Shaping a minibinder to the helical surface of FliS

The target, the flagellar secretion chaperone FliS from Cellvibrionaceae, poses a problem of mixed chemistry. Its largely helical site combines leucine, valine and isoleucine with small alanines and glycines, and sets charged groups among them. A binder has to cover this uneven, greasy surface while accommodating the charges. Nothing here has been tested at the bench: all structures and effects on binding are computed.

Target sequence: MSIAATQAAAHLQQQADSISPYEVIALLLDGALERLQQAKTSFCAGNLHEAQELVNRTIAIVNGLRASLDMEKGGEVAVNLNAVYEYVAARLQEDNVDDPMAVLDEASRLLAEVKQGWDGIADTGPVRAVG

Starting binder, 70 residues: SFLAEFIFEQMEKFMERYIKKIEESGLSDEEKKKRIREKKEEYKAIKEDKKYSDKELIKYLGVFLKPINN

Modelled complex:
């Protein structure tokens, strides 16, 4: 294969594979974490309606993360991530919780752990396209 | 939906960075204008699609973030 043909193939592969699942997933995780932090701040300030709206937006982003998982190709990692996202969404949706701040803290901690693992994968090389 | 709101917010933030990068480039004024217009038209085309699945929205965000040249 000629040098020119090799470069053309790499460019076409880059276009087909240039969607960066890492960057998109990182944006979703950061978006959810930011909204959880804002929800905690609003809750502490007594702005309960604003806090709930931020929680609802967080739930939507987490459900987007679930929708992005490739359960067929992602194996055990996809199963484990789905379980974490499902738990976080369910906890955030619970009514009449005893300690709403503790729920927000737990959700933030779990998503931050996912984000740290996600960033660590990118540091060691190309990231497999899974959600 | 709230996910759509978030996705379009990310596209808008990226478009602002893209425009600044193009304006600071060594491209001719005509080429700068063309690339900025094309990016804005791409955003408009995605936004005017009335129905999105969660997977489609995430895919559109990924495509929108894709580098176009080089």
């Amino acid at each position: 294969m000629s040098i020119a043909a090799t470069q053309a193939a790499a460019h076409l592969q880059q276009q087909a594979d240039s969607i960066s699942p890492y960057e998109v997933i990182a944006l979703l995780l950061d978006g959810a974490l930011e909204r959880l932090q804002q929800a905690k701040t609003s809750f502490c300030a007594g702005n309960l309606h604003e806090a709930q709206e931020l929680v609802n937006r967080t739930i939507a982003i987490v459900n987007g993360l679930r929708a992005s998982l490739d359960m067929e190709k992602g194996g055990e990692v996809a199963v484990n991530l789905n379980a974490v996202y499902e738990y976080v969404a369910a906890r955030l949706q619970e009514d009449n919780v005893d300690d709403p701040m503790a729920v927000l803290d737990e959700a933030s901690r779990l998503l931050a752990e996912v984000k740290q693992g996600w960033d660590g994968i990118a540091d060691t090389g190309p990231v497999r396209a899974v959600g | 939906s709230f996910l759509a709101e978030f996705i379009f917010e990310q596209m808008e933030k990226f478009m602002e960075r893209y425009i600044k990068k193009i304006e600071e480039s060594g491209l001719s004024d005509e080429e700068k204008k063309k690339r900025i217009r094309e990016k804005k038209e791409e955003y408009k085309a995605i936004k005017e699609d009335k129905k999105y699945s969660d997977k489609e929205l995430i895919k559109y965000l990924g495509v929108f973030l894709k580098p176009i040249n080089n």

The starting binder meets FliS mainly through its first and third helices. Each candidate is made from, and compared with, the template, meaning the best design so far. Mutations are always in the binder.

The first candidate is Phe2Met + Glu9Arg + Lys55Arg. Phe2 rests on target Asn56 and Arg57, Glu9 forms a salt bridge with target Arg35, and Lys55 lies against target Ala67. In the computational screen, this set is predicted to weaken binding greatly, and no reliable pose emerges. Turning an ion pair into facing positive charges is a plausible cause, though the mutations are not tested separately.

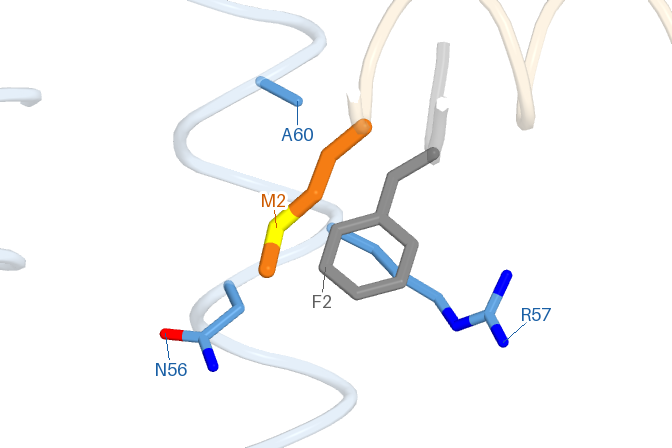
Phe2Met beside target Asn56, Arg57 and Ala60, with the old side chain gray, the new one orange and target residues blue. Dashes in these pictures mark polar contacts in a single prediction; the text counts only contacts that most of the models share.

Phe2Gln + Phe6Trp + Lys66Gln includes a central contact: Phe6 nestles among target Leu27, Leu28, Gly31, Arg35 and Ile61, while Lys66 only grazes target Ser18. Relative to the template, the combination seems to disfavor complex formation strongly. The model cannot place the binder with confidence. The hollow over target Gly31 may not accommodate the larger indole ring.

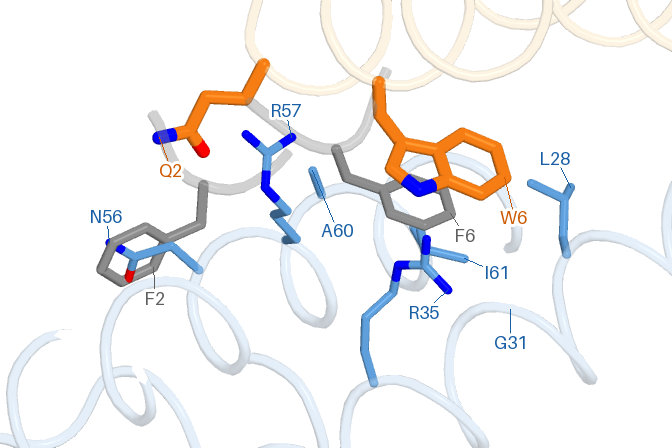
Phe6Trp and Phe2Gln with target Leu28, Gly31, Arg35, Asn56, Arg57 and Ile61.

In Leu61Phe + Leu65Lys + Asn70Tyr, the outgoing leucines contact target Val24 and Glu23 respectively, and Asn70 brushes target His11. From what the model says, these mutations likely diminish binding severely, leaving the pose uncertain. Lysine might be expected to pair with target Glu23, but any such benefit could be outweighed by disturbed nonpolar packing along the third helix.

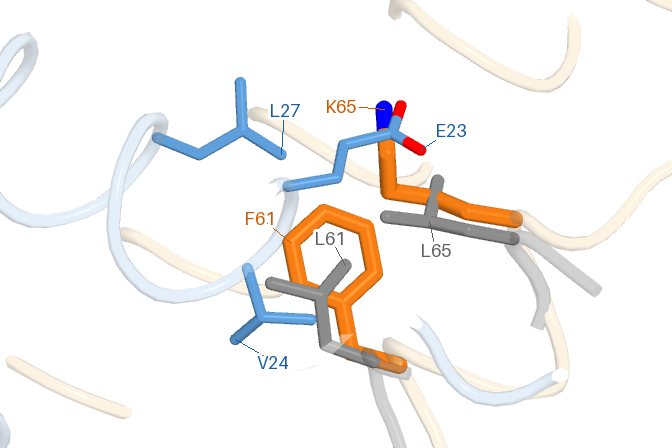
Leu65Lys and Leu61Phe laid onto the earlier pose, near target Glu23, Val24 and Leu27.

The next candidate carries Leu3Met + Asp54Phe + Lys66Asn. Leu3 sits over target Gly64, Asp54 has no stable partner, and Lys66 lightly meets target Ser18. The screen predicts much weaker binding and yields no dependable complex. Glycine lets a neighbor approach the backbone closely, so the shape of residue 3 may matter, but the contacts do not identify a cause.

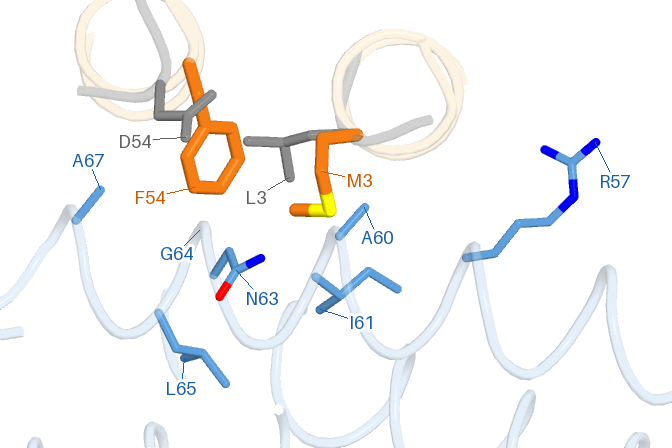
Leu3Met and Asp54Phe laid onto the earlier pose, near target Ala60, Gly64 and Ala67.

Phe2His + Glu5Lys + Leu61Trp alters both contact helices. Phe2 leans on target Asn56 and Arg57, Glu5 pairs with that same arginine, and Leu61 covers target Val24. Complex formation seems far less favorable than with the template, and the binder has no convincing placement. Charge repulsion at position 5 and crowding at position 61 are both reasonable suspects.

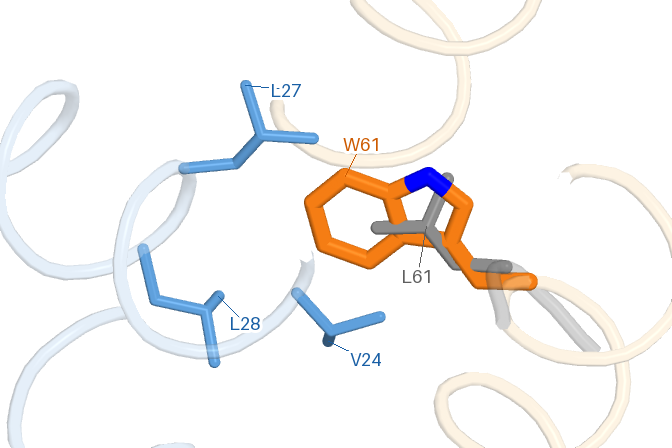
Leu61Trp laid onto the earlier pose, facing target Val24, Leu27 and Leu28.

Phe2Tyr + Glu5Gln + Phe6Asp replaces the first-helix residues that meet target Asn56, Arg57 and the hollow around Gly31. According to the model, binding likely falls sharply, with no trustworthy pose. Aspartate probably pays heavily to shed water beside target Leu28 and Ile61, and glutamine cannot preserve the ion pair with target Arg57.

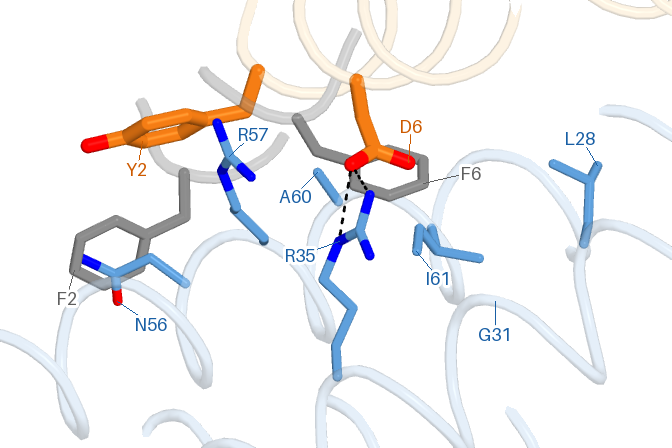
Phe6Asp and Phe2Tyr with target Leu28, Gly31, Arg35, Asn56, Arg57 and Ile61.

Leu3Arg + Leu61Ala exchanges the leucines lying against target Gly64 and Val24. The pair is predicted to weaken binding greatly, and the arrangement of the complex is unresolved. Arginine brings charge to a close nonpolar contact, while alanine probably leaves a gap; either could be responsible.

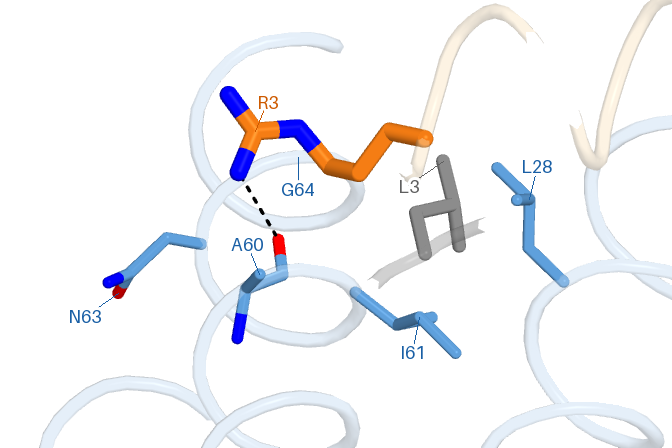
Leu3Arg beside target Leu28, Ala60, Ile61 and Gly64.

Leu65Ile + Lys66Gln falls near the end of the third helix, where Leu65 rests against target Glu23 and Lys66 skims target Ser18. Relative to the template, the pair seems to favor complex formation, and it becomes the new template. Ile65 makes light contact across target Glu23, Val24 and Leu27, and Gln66 settles against target Ile19. A better fit of this helix end may explain the gain, though neither mutation can claim it alone. Lys66Gln also appeared in an earlier losing candidate, so that loss more likely came from its companions.

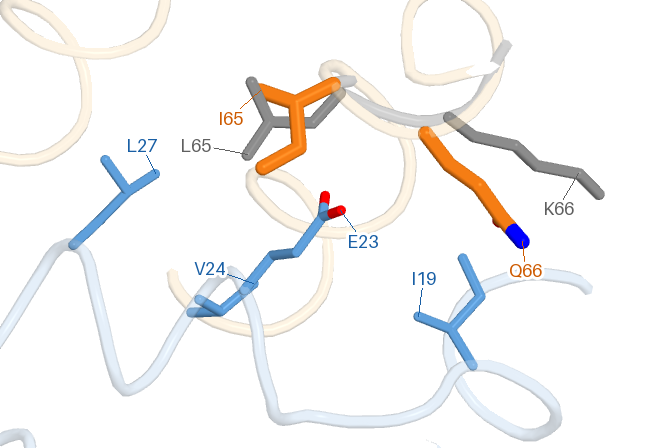
Leu65Ile and Lys66Gln near target Ile19, Glu23, Val24 and Leu27, with the old binder laid onto the new pose.

The following candidate is Phe6Met + Lys59Arg + Leu61Phe. Phe6 fills the hollow at target Gly31, Lys59 contacts target Ala16 and pairs with Asp17, and Leu61 grazes target Val24 and Leu27. From the model, binding is likely much diminished, and no firm pose is found. Charge and broad hydrophobic character are conserved, which suggests that side-chain shape matters at one or more of these positions.

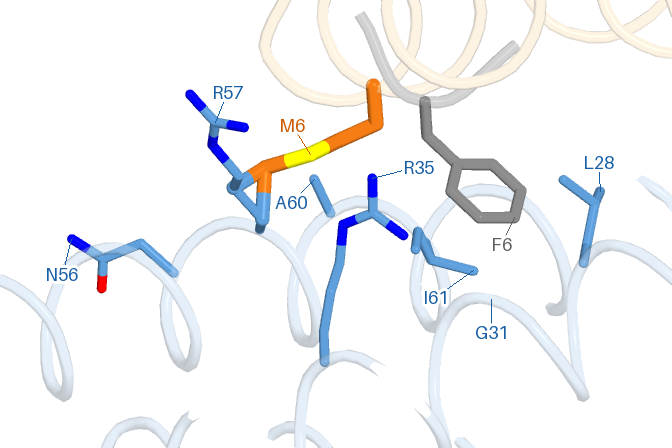
Phe6Met among target Leu28, Gly31, Arg35 and Ile61.

Glu5Ala + Glu48Ile removes two acids: Glu5, the partner of target Arg57, and Glu48, which just reaches target Met1. In the screen, this is predicted to weaken binding. Ala5 holds no steady contact, while Ile48 now lies against target Met1 and binder Leu3 gains target Ala60. The added nonpolar contacts apparently do not repay the lost salt bridge.

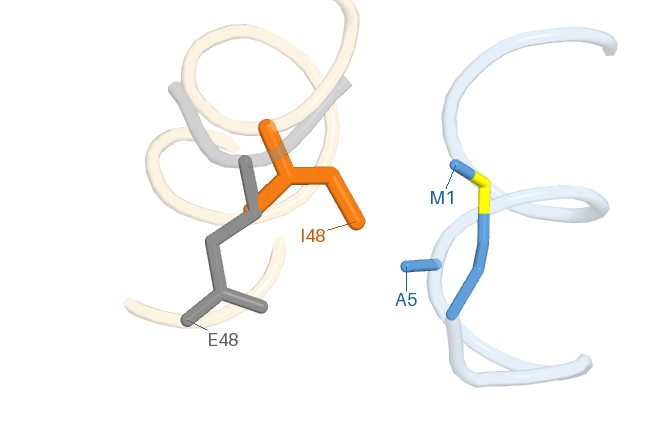
Glu48Ile near target Met1 and Ala5.

In Glu56Asn + Leu61Ile + Asn69Tyr, Glu56 starts without a steady partner, Leu61 lightly touches target Val24 and Leu27, and Asn69 hydrogen-bonds to target Glu23. Against the template, the set seems to disfavor the complex strongly, and its geometry is uncertain. Losing that hydrogen bond may contribute, as may isoleucine's branching close to the backbone at position 61.

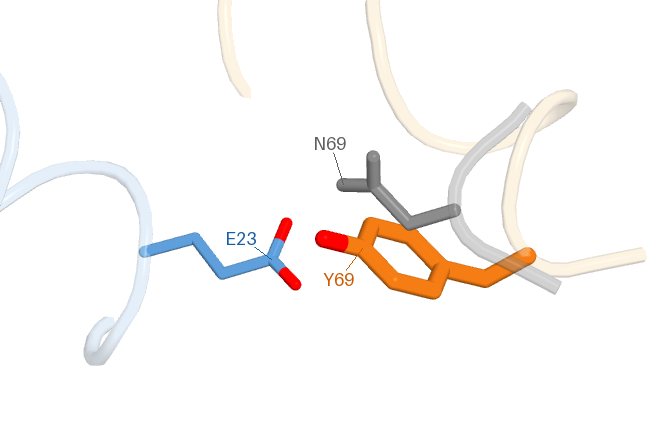
Asn69Tyr laid onto the earlier pose, beside target Glu23.

Next comes Phe2Leu + Ala4Lys + Tyr60Phe. Phe2 lies on target Asn56 and Arg57, Ala4 has no regular contact, and Tyr60 brushes target Gln13. The model indicates that this likely enhances binding greatly, and it becomes the template. The pose shifts: Leu2 keeps the same partners, Lys4 engages nothing steadily, and Phe60 spreads over target Leu12, Gln13 and Ala16. Binder Leu3 gains target Ala60, and binder Gln10 and Phe14 both reach target Leu27. Dropping the tyrosine hydroxyl may let the ring settle onto nonpolar surface and reseat the binder, but the gain belongs to the whole set.

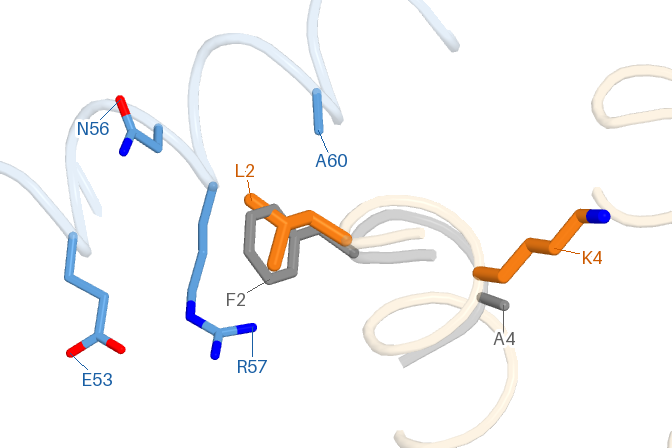
Phe2Leu and Ala4Lys near target Glu53, Asn56, Arg57 and Ala60.

Phe64Ile + Ile65Leu changes Phe64, which covers target Leu12, and reverts Ile65, now seated against target Glu23, Val24 and Leu27. The screen predicts far weaker binding, without a credible pose. Since leucine at 65 supported a complex in the starting design, losing the ring at 64 is the likelier problem, although the shifted pose may also need isoleucine at 65.

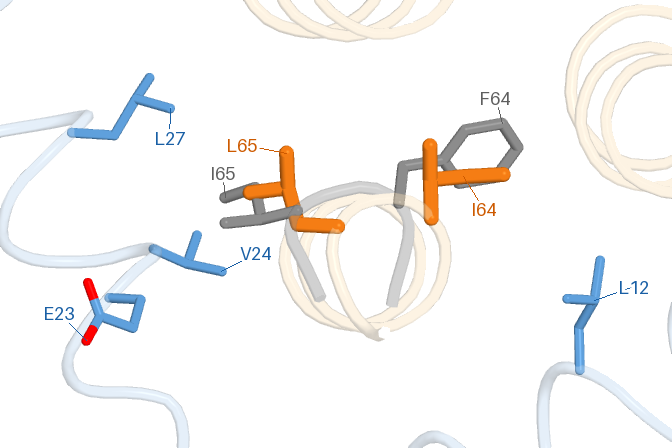
Ile65Leu and Phe64Ile with target Leu12, Glu23, Val24 and Leu27.

Lys59Glu + Phe60Met replaces a lysine that now only skims target Ala16 and Ile19, and the ring on target Leu12, Gln13 and Ala16. Compared with the template, complex formation seems heavily disfavored. The binder moves, Glu59 just reaches target Ser20, and Met60 finds no lasting contact. Binder Gln10 and Phe14 lose target Leu27, and binder Ile46 loses target Leu12. The ring may hold the wider interface in register, though the charge reversal could also matter.

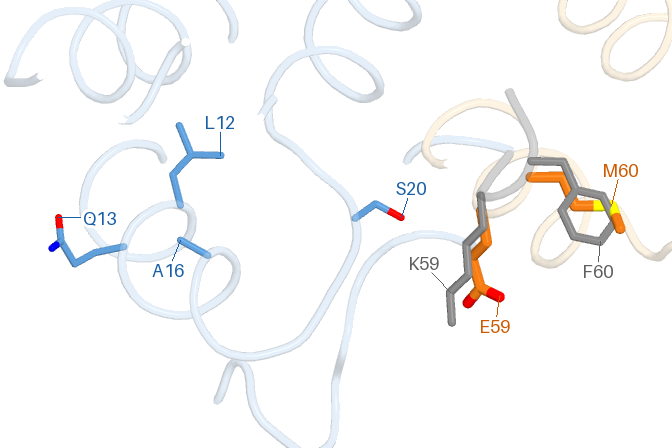
Phe60Met and Lys59Glu near target Leu12, Gln13, Ala16 and Ser20.

Lys4Val + Val63Ile involves one residue without steady contacts and another, Val63, tucked among target Leu12, Gln15, Ala16 and Ile19. By the model's account, binding likely diminishes sharply. Val4 stays unengaged, and Ile63 retains only target Leu12 and Ala16. Binder Gln10 and Phe14 leave target Leu27, and binder Phe60 leaves target Gln13. An extra methylene in a snug spot may wedge the surfaces apart, although valine could also unsettle the first helix.

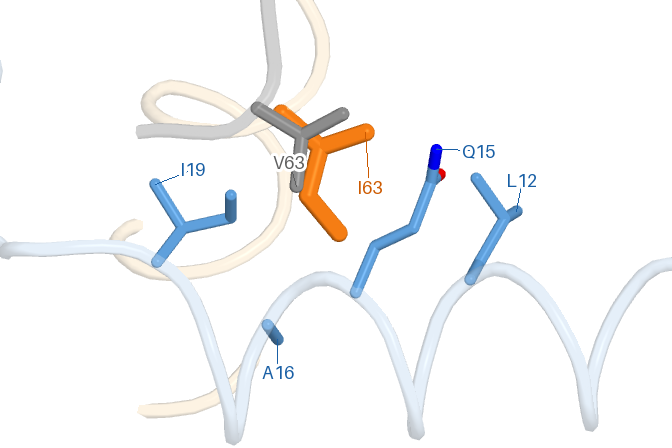
Val63Ile among target Leu12, Gln15, Ala16 and Ile19.

Glu56Gln + Ile68Val changes two third-helix residues with no persistent target contact. In the screen, the pair is predicted to strengthen binding, and it is carried forward as the template. Gln56 lightly touches target Gln13, while Val68 remains out of contact. So small a change at the interface does not explain the improvement.

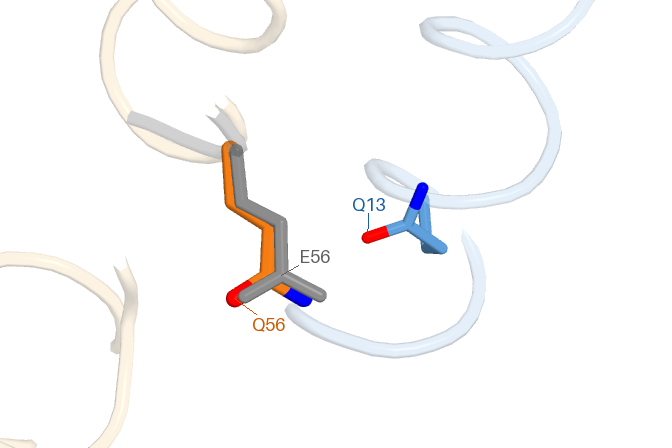
Glu56Gln beside target Gln13.

Met15Lys + Ile46Val + Gln56Glu alters the unengaged Met15, shortens Ile46 where it meets target Leu12, and reverts the glutamine near target Gln13. Relative to the template, complex formation seems about unaffected, so the template stays. Val46 still contacts target Leu12, Lys15 and Glu56 have no steady partners, and binder Glu42 gains a hydrogen bond to target His11. These positions may be tolerant, or small effects may cancel; either way, Gln56 does not look essential.

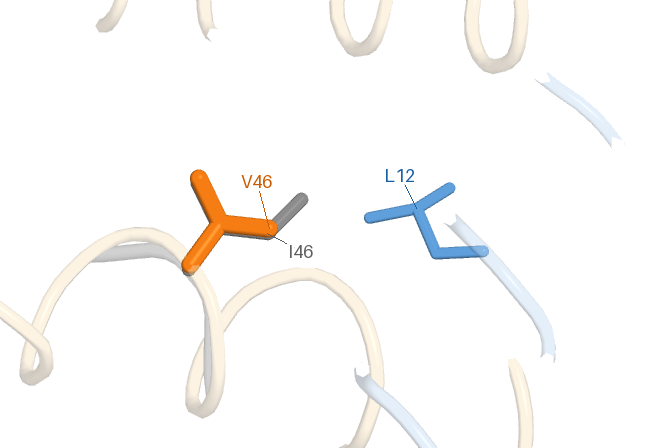
Ile46Val against target Leu12.

Ile46Leu + Phe60Asn + Leu61Lys replaces the residues covering target Leu12, the adjoining Gln13 and Ala16, and the Val24 and Leu27 patch. From what the model says, binding likely drops steeply, and no secure pose remains. Polar groups at both 60 and 61 probably strip away much of the third helix's nonpolar grip.

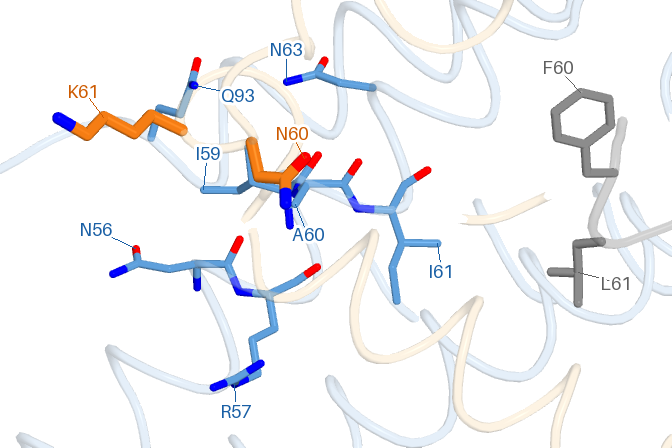
Leu61Lys and Phe60Asn laid onto the earlier pose, with target Asn56, Arg57, Ala60 and Ile61 among the residues drawn.

The best design overall is the template produced by Glu56Gln + Ile68Val, which also carries Leu65Ile + Lys66Gln and Phe2Leu + Ala4Lys + Tyr60Phe. It is predicted to bind far better than the start, with a confidently modelled interface.

Final binder: SLLKEFIFEQMEKFMERYIKKIEESGLSDEEKKKRIREKKEEYKAIKEDKKYSDKQLIKFLGVFIQPVNN

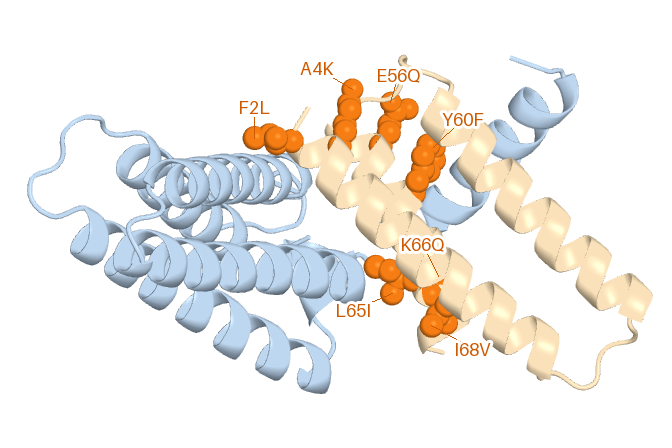
The final complex, with the target pale blue, the binder pale orange and side chains that differ from the start as orange spheres.

The predictions favor closely fitted nonpolar side chains supported by acids facing the target's arginines. On the binder's first helix, that means Phe6 over target Gly31, Leu2 against target Asn56 and Arg57, and Leu3 over target Ala60 and Gly64, with Glu5 and Glu9 paired to target Arg57 and Arg35. On the third helix, Phe60, Phe64 and the compact Val63 gather around target Leu12. Binder Ile58, Leu61 and Ile65 cover the surface around target Val24, and Gln66 meets target Ile19. Binder position 46 appears to accept isoleucine or valine.

Because mutations always come in groups, these preferences remain inferences. The predictions argue against removing or reversing the first helix's paired acids, placing polar groups on the nonpolar patches, and enlarging Val63. They also discourage replacing Phe6 or Leu61, since every candidate that does so fares far worse, even with another hydrophobic residue in its place.